Fitting a nanobody to a DUF4180 protein

This site asks a binder to reckon with mixed chemistry: aliphatic and aromatic side chains lie among amides and charged groups, mostly on helices, with a few on loops. Covering greasy surface is generally favorable, but polar groups stripped of water need new partners. The target is a DUF4180 domain-containing protein from an uncultured Porphyromonas species, and the binder is a 126-residue nanobody. None of these designs has been made or tested; structures and outcomes alike are computed.

Target sequence: MKVQTHQVGGRLLAEILSDQVILGTVEDALDLIGNMSYQGFDGVMVYEHNVPPEFFVLRNRLAGEILQKFAQYALSLTLIGDFGPYASPSLRDFIRESNARGQIRFVSTLEEALR

Starting nanobody: QVQLVESGGGLVQAGGSLRLSCAASGNIYSINVMGWYRQTPGSQRELVATIPNKNYDNAGNTNYVDSVKGRFTISGDNAKNTVYLQMSSLKPEDTAVYYCNLLAKLRRGGKAYEYWGQGTQVTVSS

The predicted pose of the binder on its target:
Amino acid sequence: MKVQTHQVGGRLLAEILSDQVILGTVEDALDLIGNMSYQGFDGVMVYEHNVPPEFFVLRNRLAGEILQKFAQYALSLTLIGDFGPYASPSLRDFIRESNARGQIRFVSTLEEALR
Amino acid sequence: QVQLVESGGGLVQAGGSLRLSCAASGNIYSINVMGWYRQTPGSQRELVATIPNKNYDNAGNTNYVDSVKGRFTISGDNAKNTVYLQMSSLKPEDTAVYYCNLLAKLRRGGKAYEYWGQGTQVTVSS
Repeated sequence: MKVQTHQVGGRLLAEILSDQVILGTVEDALDLIGNMSYQGFDGVMVYEHNVPPEFFVLRNRLAGEILQKFAQYALSLTLIGDFGPYASPSLRDFIRESNARGQIRFVSTLEEALR
Repeated sequence: QVQLVESGGGLVQAGGSLRLSCAASGNIYSINVMGWYRQTPGSQRELVATIPNKNYDNAGNTNYVDSVKGRFTISGDNAKNTVYLQMSSLKPEDTAVYYCNLLAKLRRGGKAYEYWGQGTQVTVSS
């Protein structure tokens, strides 16, 4: 798994460069969190294709469980992609609230993720 | 297997200090993160402080909940697989059961697993 390092202000952010699903389960999230925290990153950026489609189906609770682990270990997570295709009222509300809090963000470009 | 042993809790007057210790033992290949969490009855377990193994010898990338910043210090000792929480200027609202947490790998190339201690009571009287 290839990682690109970005330094933004006083924060070190890891961009995951993979064409595979990386956050498919809570166990995958713990592995990523552990590895990135060990290397000193403050946050992780993944792409839409790095999560399974069911991540965006909120009734499955997969997203909630994965995101709780990032909060538990105080590691930020940014998802980069086009979330319009998944759009439901509940997902739009979830994304809006999540972006307002700032620890878990949904953005459309790497440039936005780095702000 | 993997065991976390907390120590250092107890009863202390407001303004006082305590030092918590947590030693990880067992067949551990590598420690990724250790930390301290606390819980009062009827509430969810709250993050207090975490430290990635890489930062045991310095303060970079440690994280504290806002209510303890400037009063608590987390540190680690790689040789002993031990994390410490130095608690100063203690307040009655710091009263809780404090739990040690570990994210570690049991083998090279393996996945990380999460472990929790049994907890140690900290009581701060006014």

Numbering runs sequentially along each chain and follows no antibody scheme. All substitutions are in the binder. Each candidate is built on and compared with the parent sequence, meaning the best design so far, and only an improvement is carried forward.

Is V33F, at a CDR1 valine that just grazes target Ser37 and Tyr73, likely to make the binder stickier? No, predicted binding is about unchanged, and the parent sequence stays. The ring rests on target Tyr73, but binder Lys54 and Asn61 lose their hydrogen bonds to the target backbone at Gln39 and Gly40, which may cancel the gain.

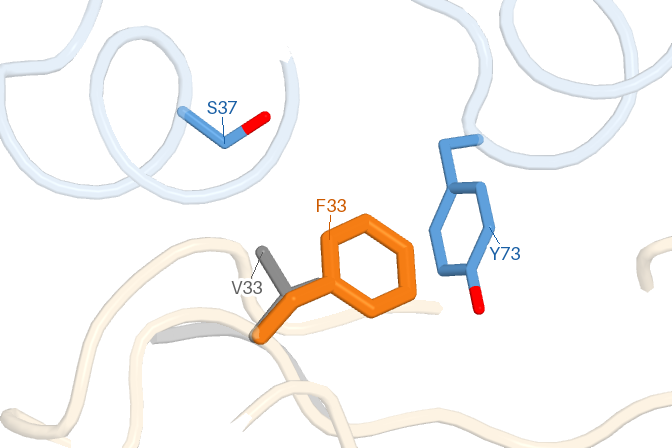
V33F beside target Ser37 and Tyr73, with the old side chain gray, the new one orange and target residues blue. Throughout, dashed lines are the polar contacts of just the one model drawn; the discussion ignores those that don't recur across predictions.

In CDR1, Asn32 hydrogen-bonds to the backbone of target Gly34, while CDR3's Leu103 lies against target Leu30, Ile33, Gly34 and Tyr73. Which word suits binding with N32S and L103F: stronger or weaker? Weaker, by a large predicted margin. No reliable bound arrangement emerges. The ring may crowd the helix, or serine may be too short to keep the bond.

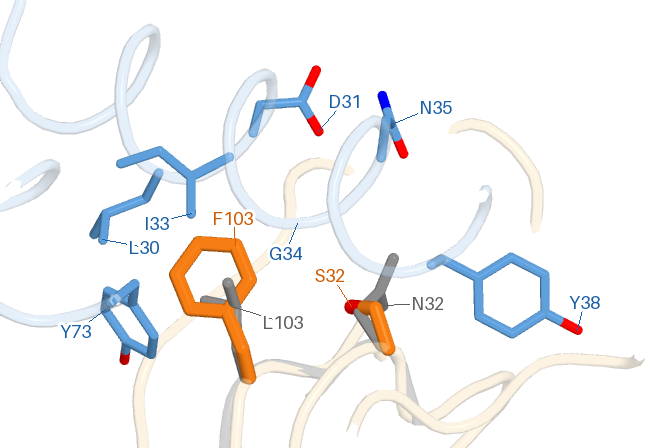
N32S and L103F laid onto the earlier pose, with target residues including Leu30, Ile33, Gly34 and Tyr73.

CDR3's Glu114 forms a salt bridge with target Lys69 and hydrogen bonds with Gln72 and Tyr73. Can a candidate replacing it and the same leucine, through L103N and E114F, out-bind the parent sequence? No, it is predicted to fall far short, with no dependable placement on the target. An amide on greasy surface and a ring among polar partners are both plausible mismatches.

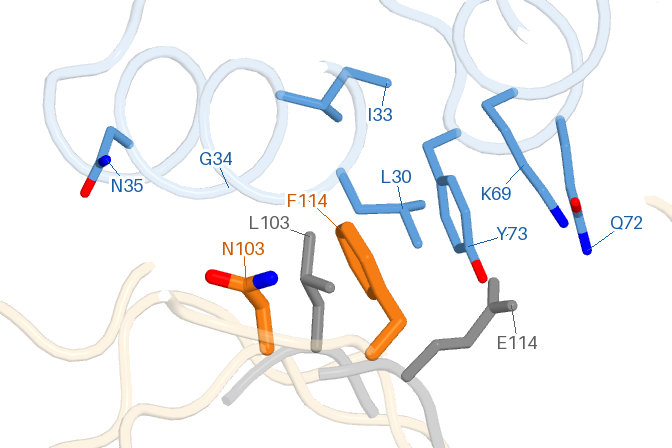
L103N and E114F near target Leu30, Ile33, Lys69, Gln72 and Tyr73.

Binder Asn101, also in CDR3, hydrogen-bonds to target Tyr73, which binder Leu103 touches too. Does N101V with L103Y weaken or strengthen binding? It greatly weakens modelled binding and leaves the complex uncertain. Valine's side chain cannot hydrogen-bond and tyrosine adds bulk, so either could be responsible.

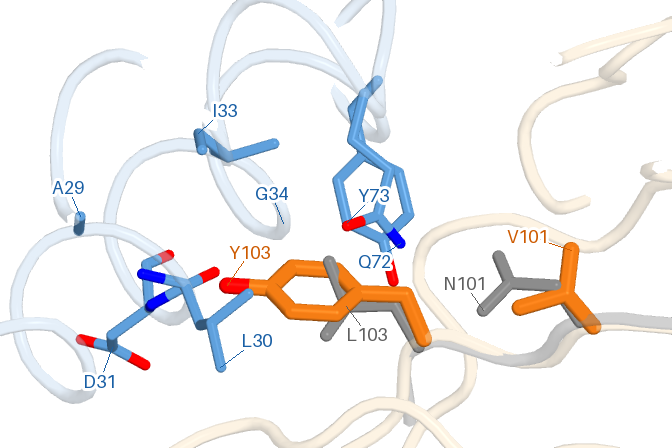
N101V and L103Y laid onto the earlier pose, near target Leu30, Ile33, Gly34 and Tyr73.

CDR1's Ser30 has no lasting contact, and CDR2's Asn53 leans on target Tyr38. If the binder carried S30R and N53R, would binding get stronger? Yes, it is predicted to, and this candidate becomes the parent sequence. Both arginines lie against target Tyr38, and binder Arg30 hydrogen-bonds to target Asn35, although binder Pro52 and Asn61 lose some packing. Arginine's reach and flat, charged tip probably suit an aromatic ring, but the credit cannot be divided.

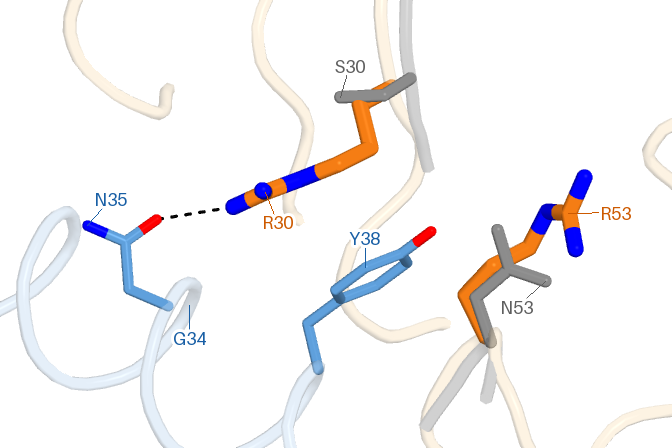
S30R and N53R with target Gly34, Asn35 and Tyr38.

Is L103I, which reshapes the side chain covering target Leu30, Ile33, Gly34 and Tyr73, likely to make the binder stickier? No, computed binding is about the same, so leucine stays. Isoleucine keeps all those partners except Leu30. Elsewhere, contacts form with target Asn35 and Ser37, while binder Glu114 loses its bond to target Gln72. An aliphatic side chain of equal size appears acceptable here.

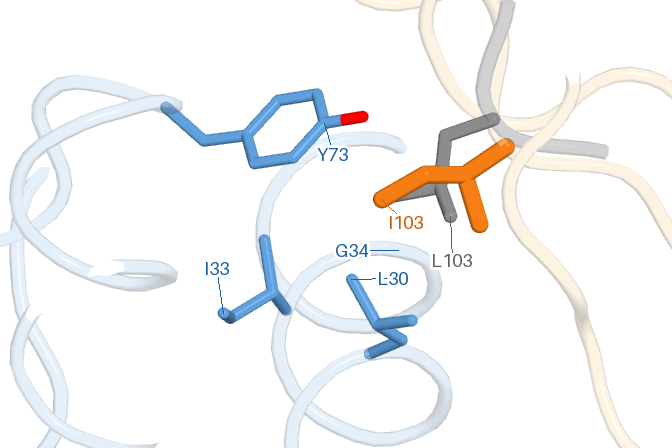
L103I against target Leu30, Ile33, Gly34 and Tyr73.

Binder Arg30 engages target Asn35 and Tyr38, and the backbone of CDR3's Ala112 hydrogen-bonds to target Asp31. Is binding with R30S and A112P stronger or weaker? Weaker, in the prediction. Serine holds no regular contact, proline touches target Asp31 without the bond, and binder Leu103 leaves target Ile33 and Gly34. Both serine's short reach and proline's lack of a backbone NH may contribute.

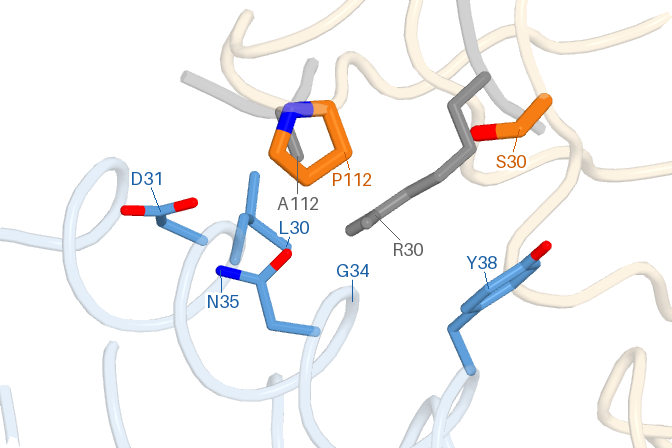
R30S and A112P near target Asp31, Asn35 and Tyr38.

Binder Arg53 rests on target Tyr38, while binder Glu114 links to target Lys69, Gln72 and Tyr73. Can the R53M and E114H candidate out-bind the parent sequence? No, its predicted binding falls far short, and its position on the target is unresolved. Histidine cannot supply glutamate's negative charge, a plausible cause, though methionine's share is unknown.

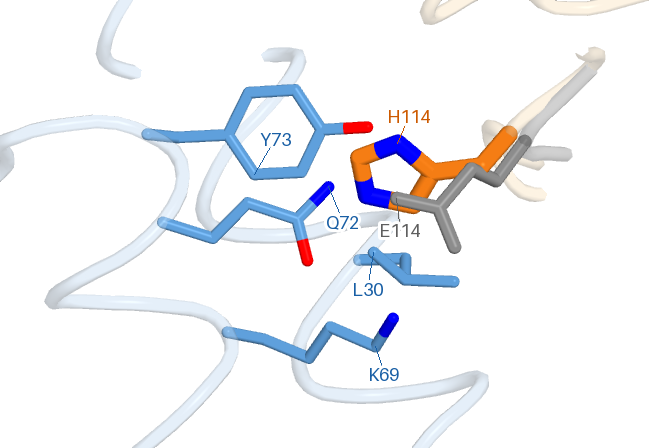
E114H laid onto the earlier pose, with target Leu30, Lys69, Gln72 and Tyr73.

In the current parent sequence, Val33 sits against target Tyr73. Does V33F weaken or strengthen binding here? It strengthens predicted binding and is carried forward. The ring spans target Ile33, Ser37 and Tyr73, probably filling space that valine leaves open. Binder Thr50 gains contact with target Tyr73 and the Gln72 backbone, while binder Arg53 leaves target Tyr38. The same substitution earlier gave a tie, so its value seems to depend on the surrounding sequence.

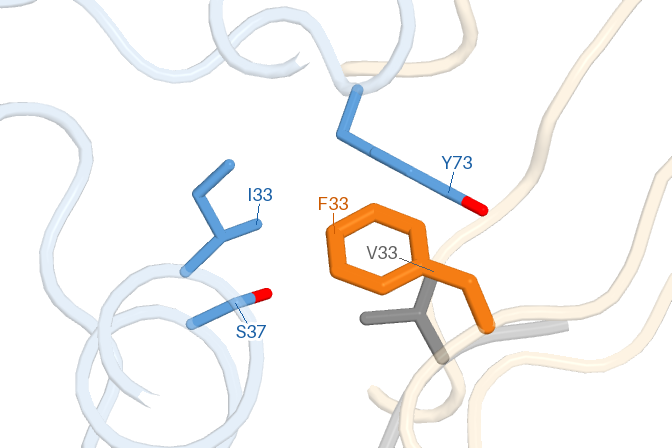
V33F with target Ile33, Ser37 and Tyr73.

Binder Phe33 now covers that patch, and CDR3's Lys105 hydrogen-bonds to target Asn35. If the binder carried F33S and K105H, would binding get stronger? No, it is expected to weaken instead. Serine only brushes target Tyr73, histidine bonds to target Asp31, and binder Thr50 loses its new contacts. Removing the ring is a likely cost, although histidine may also matter.

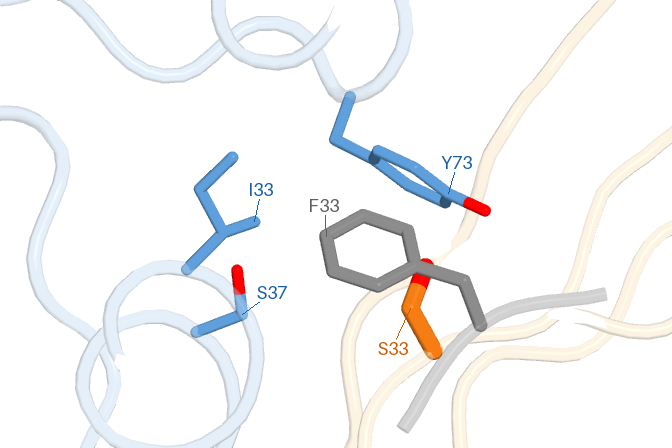
F33S with target Ile33, Ser37 and Tyr73.

Binder Arg30 meets target Asn35 and Tyr38, while CDR2's Thr50 touches target Tyr73 and bonds to the Gln72 backbone. Are R30F and T50S likely to make the binder stickier? No, the prediction is less sticky. Phenylalanine keeps only target Tyr38, serine has no stable partner, and the binder shifts, drawing its Phe33 off target Ile33 and Ser37. New hydrogen bonds from CDR1 to target Ser37 and Tyr38 apparently do not compensate.

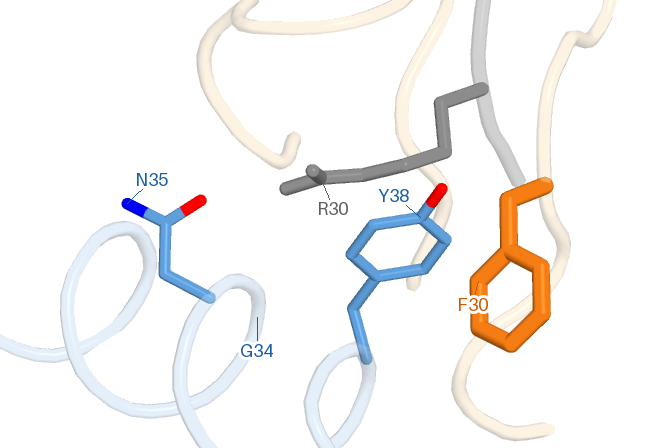
R30F with target Gly34, Asn35 and Tyr38.

Binder Leu103 now touches target Leu30 and Tyr73. Which describes binding with L103Y alone: stronger or weaker? Much weaker, as modelled, with no trustworthy complex. This time the effect belongs to a single substitution. Since isoleucine is tolerated, tyrosine is probably too bulky or too polar for this spot against the helix.

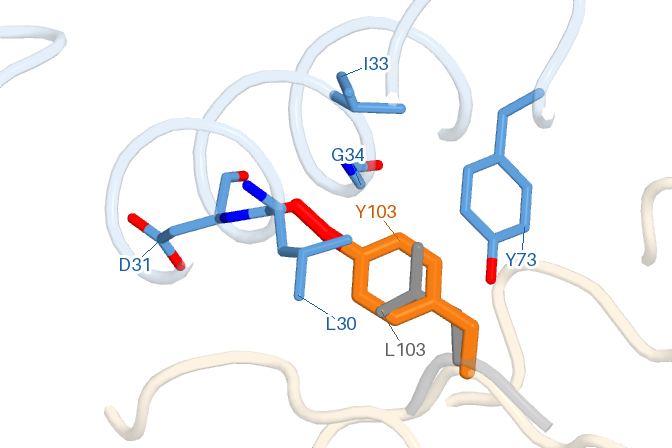
L103Y with target Leu30, Asp31, Ile33, Gly34 and Tyr73.

Binder Lys105 bonds to target Asn35, and binder Glu114 contacts target Leu30, Lys69 and Tyr73. Can the K105L and E114L candidate out-bind the parent sequence? No, it is computed to fall far short. The nanobody settles differently, with its Leu105 on target Leu30 and Tyr73 and its Leu114 on target Tyr38. The charged residues may help set the orientation, which greasy contacts specify less sharply.

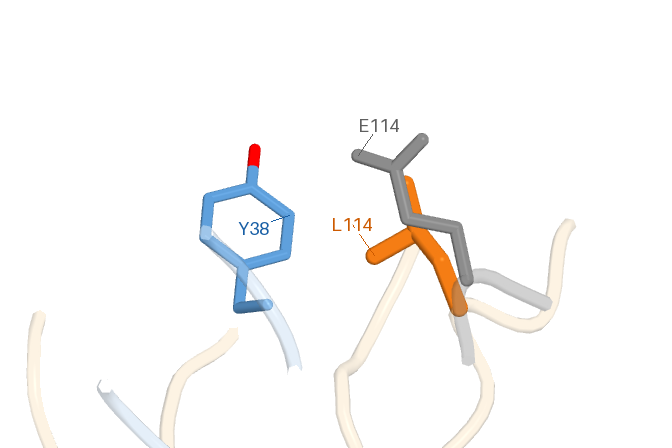
E114L and target Tyr38, with the old binder laid onto the new pose.

CDR2's Lys54 now only skims target Ser37 and Gly40, and CDR3's Tyr113 hardly reaches target Glu27. Does K54R with Y113S weaken or strengthen binding? It strengthens predicted binding, and both substitutions join the parent sequence. Arginine lies against target Gly40, hydrogen-bonds to its backbone and forms a salt bridge with target Asp42, while serine has no persistent contact. Arginine's several hydrogen-bond donors plausibly suit this loop, though its effect is not isolated.

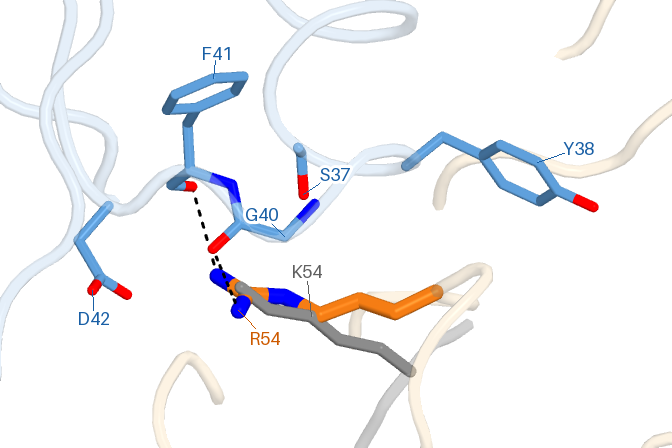
K54R with target Ser37, Tyr38, Gly40, Phe41 and Asp42.

Binder Phe33 covers target Ile33, Ser37 and Tyr73, whereas CDR2's Tyr56 has no regular partner. If the binder carried F33I and Y56F, would binding get stronger? No, it is predicted to weaken. The new isoleucine retains target Ser37 and Tyr73 but misses target Ile33, and binder position 56 remains unengaged. Shorter reach at position 33 is the likelier explanation, though unproven.

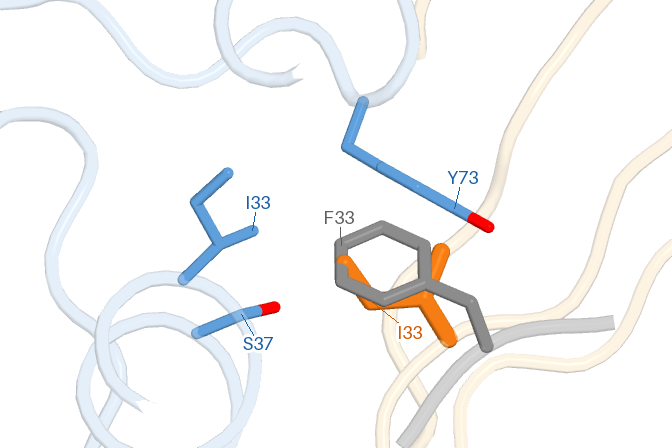
F33I with target Ile33, Ser37 and Tyr73.

Binder Asn101 bonds to target Tyr73, and binder Leu103 rests on target Leu30 and Tyr73. Are N101Y and L103F likely to make the binder stickier? No, it is predicted to be far less sticky, with no clear binding geometry. The added rings may overcrowd the space around target Tyr73.

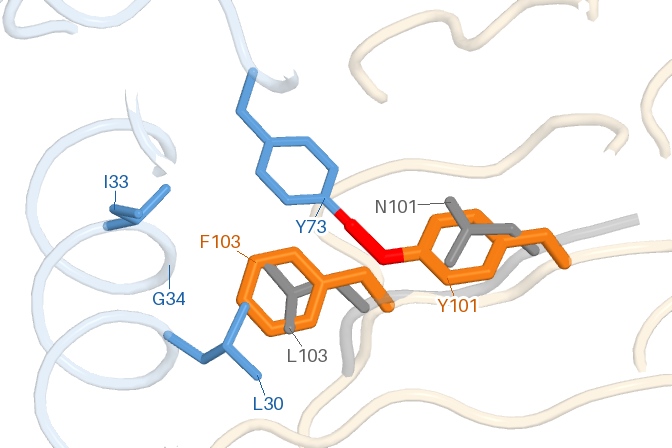
N101Y and L103F with target Leu30, Ile33, Gly34 and Tyr73.

The best design overall carries S30R, V33F, N53R, K54R and Y113S. Its predicted binding is far better than the starting nanobody's, and its interface is modelled with confidence.

Final sequence: QVQLVESGGGLVQAGGSLRLSCAASGNIYRINFMGWYRQTPGSQRELVATIPRRNYDNAGNTNYVDSVKGRFTISGDNAKNTVYLQMSSLKPEDTAVYYCNLLAKLRRGGKASEYWGQGTQVTVSS

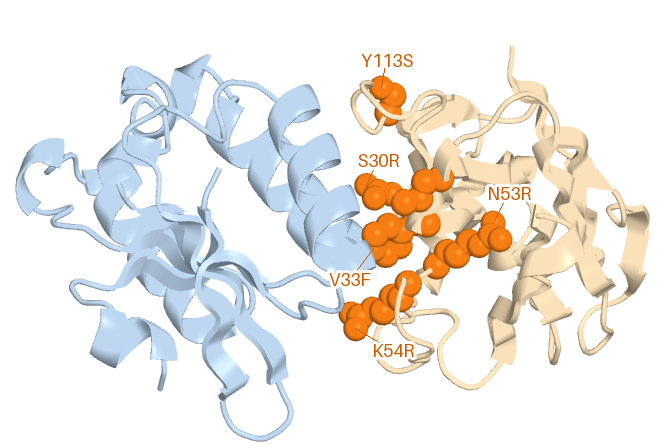
The final complex, with the target pale blue, the binder pale orange and side chains that differ from the start as orange spheres.

What does this target want from a binder? The predictions favor surrounding target Tyr73 with both greasy and polar partners. On the binder, that means phenylalanine at 33, reaching across to target Ile33, and a medium aliphatic side chain such as leucine or isoleucine at 103. Binder Asn101 and Glu114 hydrogen-bond to that tyrosine, with the glutamate also pairing with target Lys69, while binder Tyr37 and Thr50 hold target Gln72.

Around this center, the favored design places its Arg30 on target Tyr38, its Arg54 by target Gly40 and Asp42, its Asn32 on the target Gly34 backbone and its Lys105 by target Asn35. The clearest thing to avoid is tyrosine at binder position 103. The predictions also disfavor phenylalanine or asparagine there, smaller side chains at 33, and replacing binder Arg30, Asn101 or Glu114, although much of that evidence comes from paired substitutions.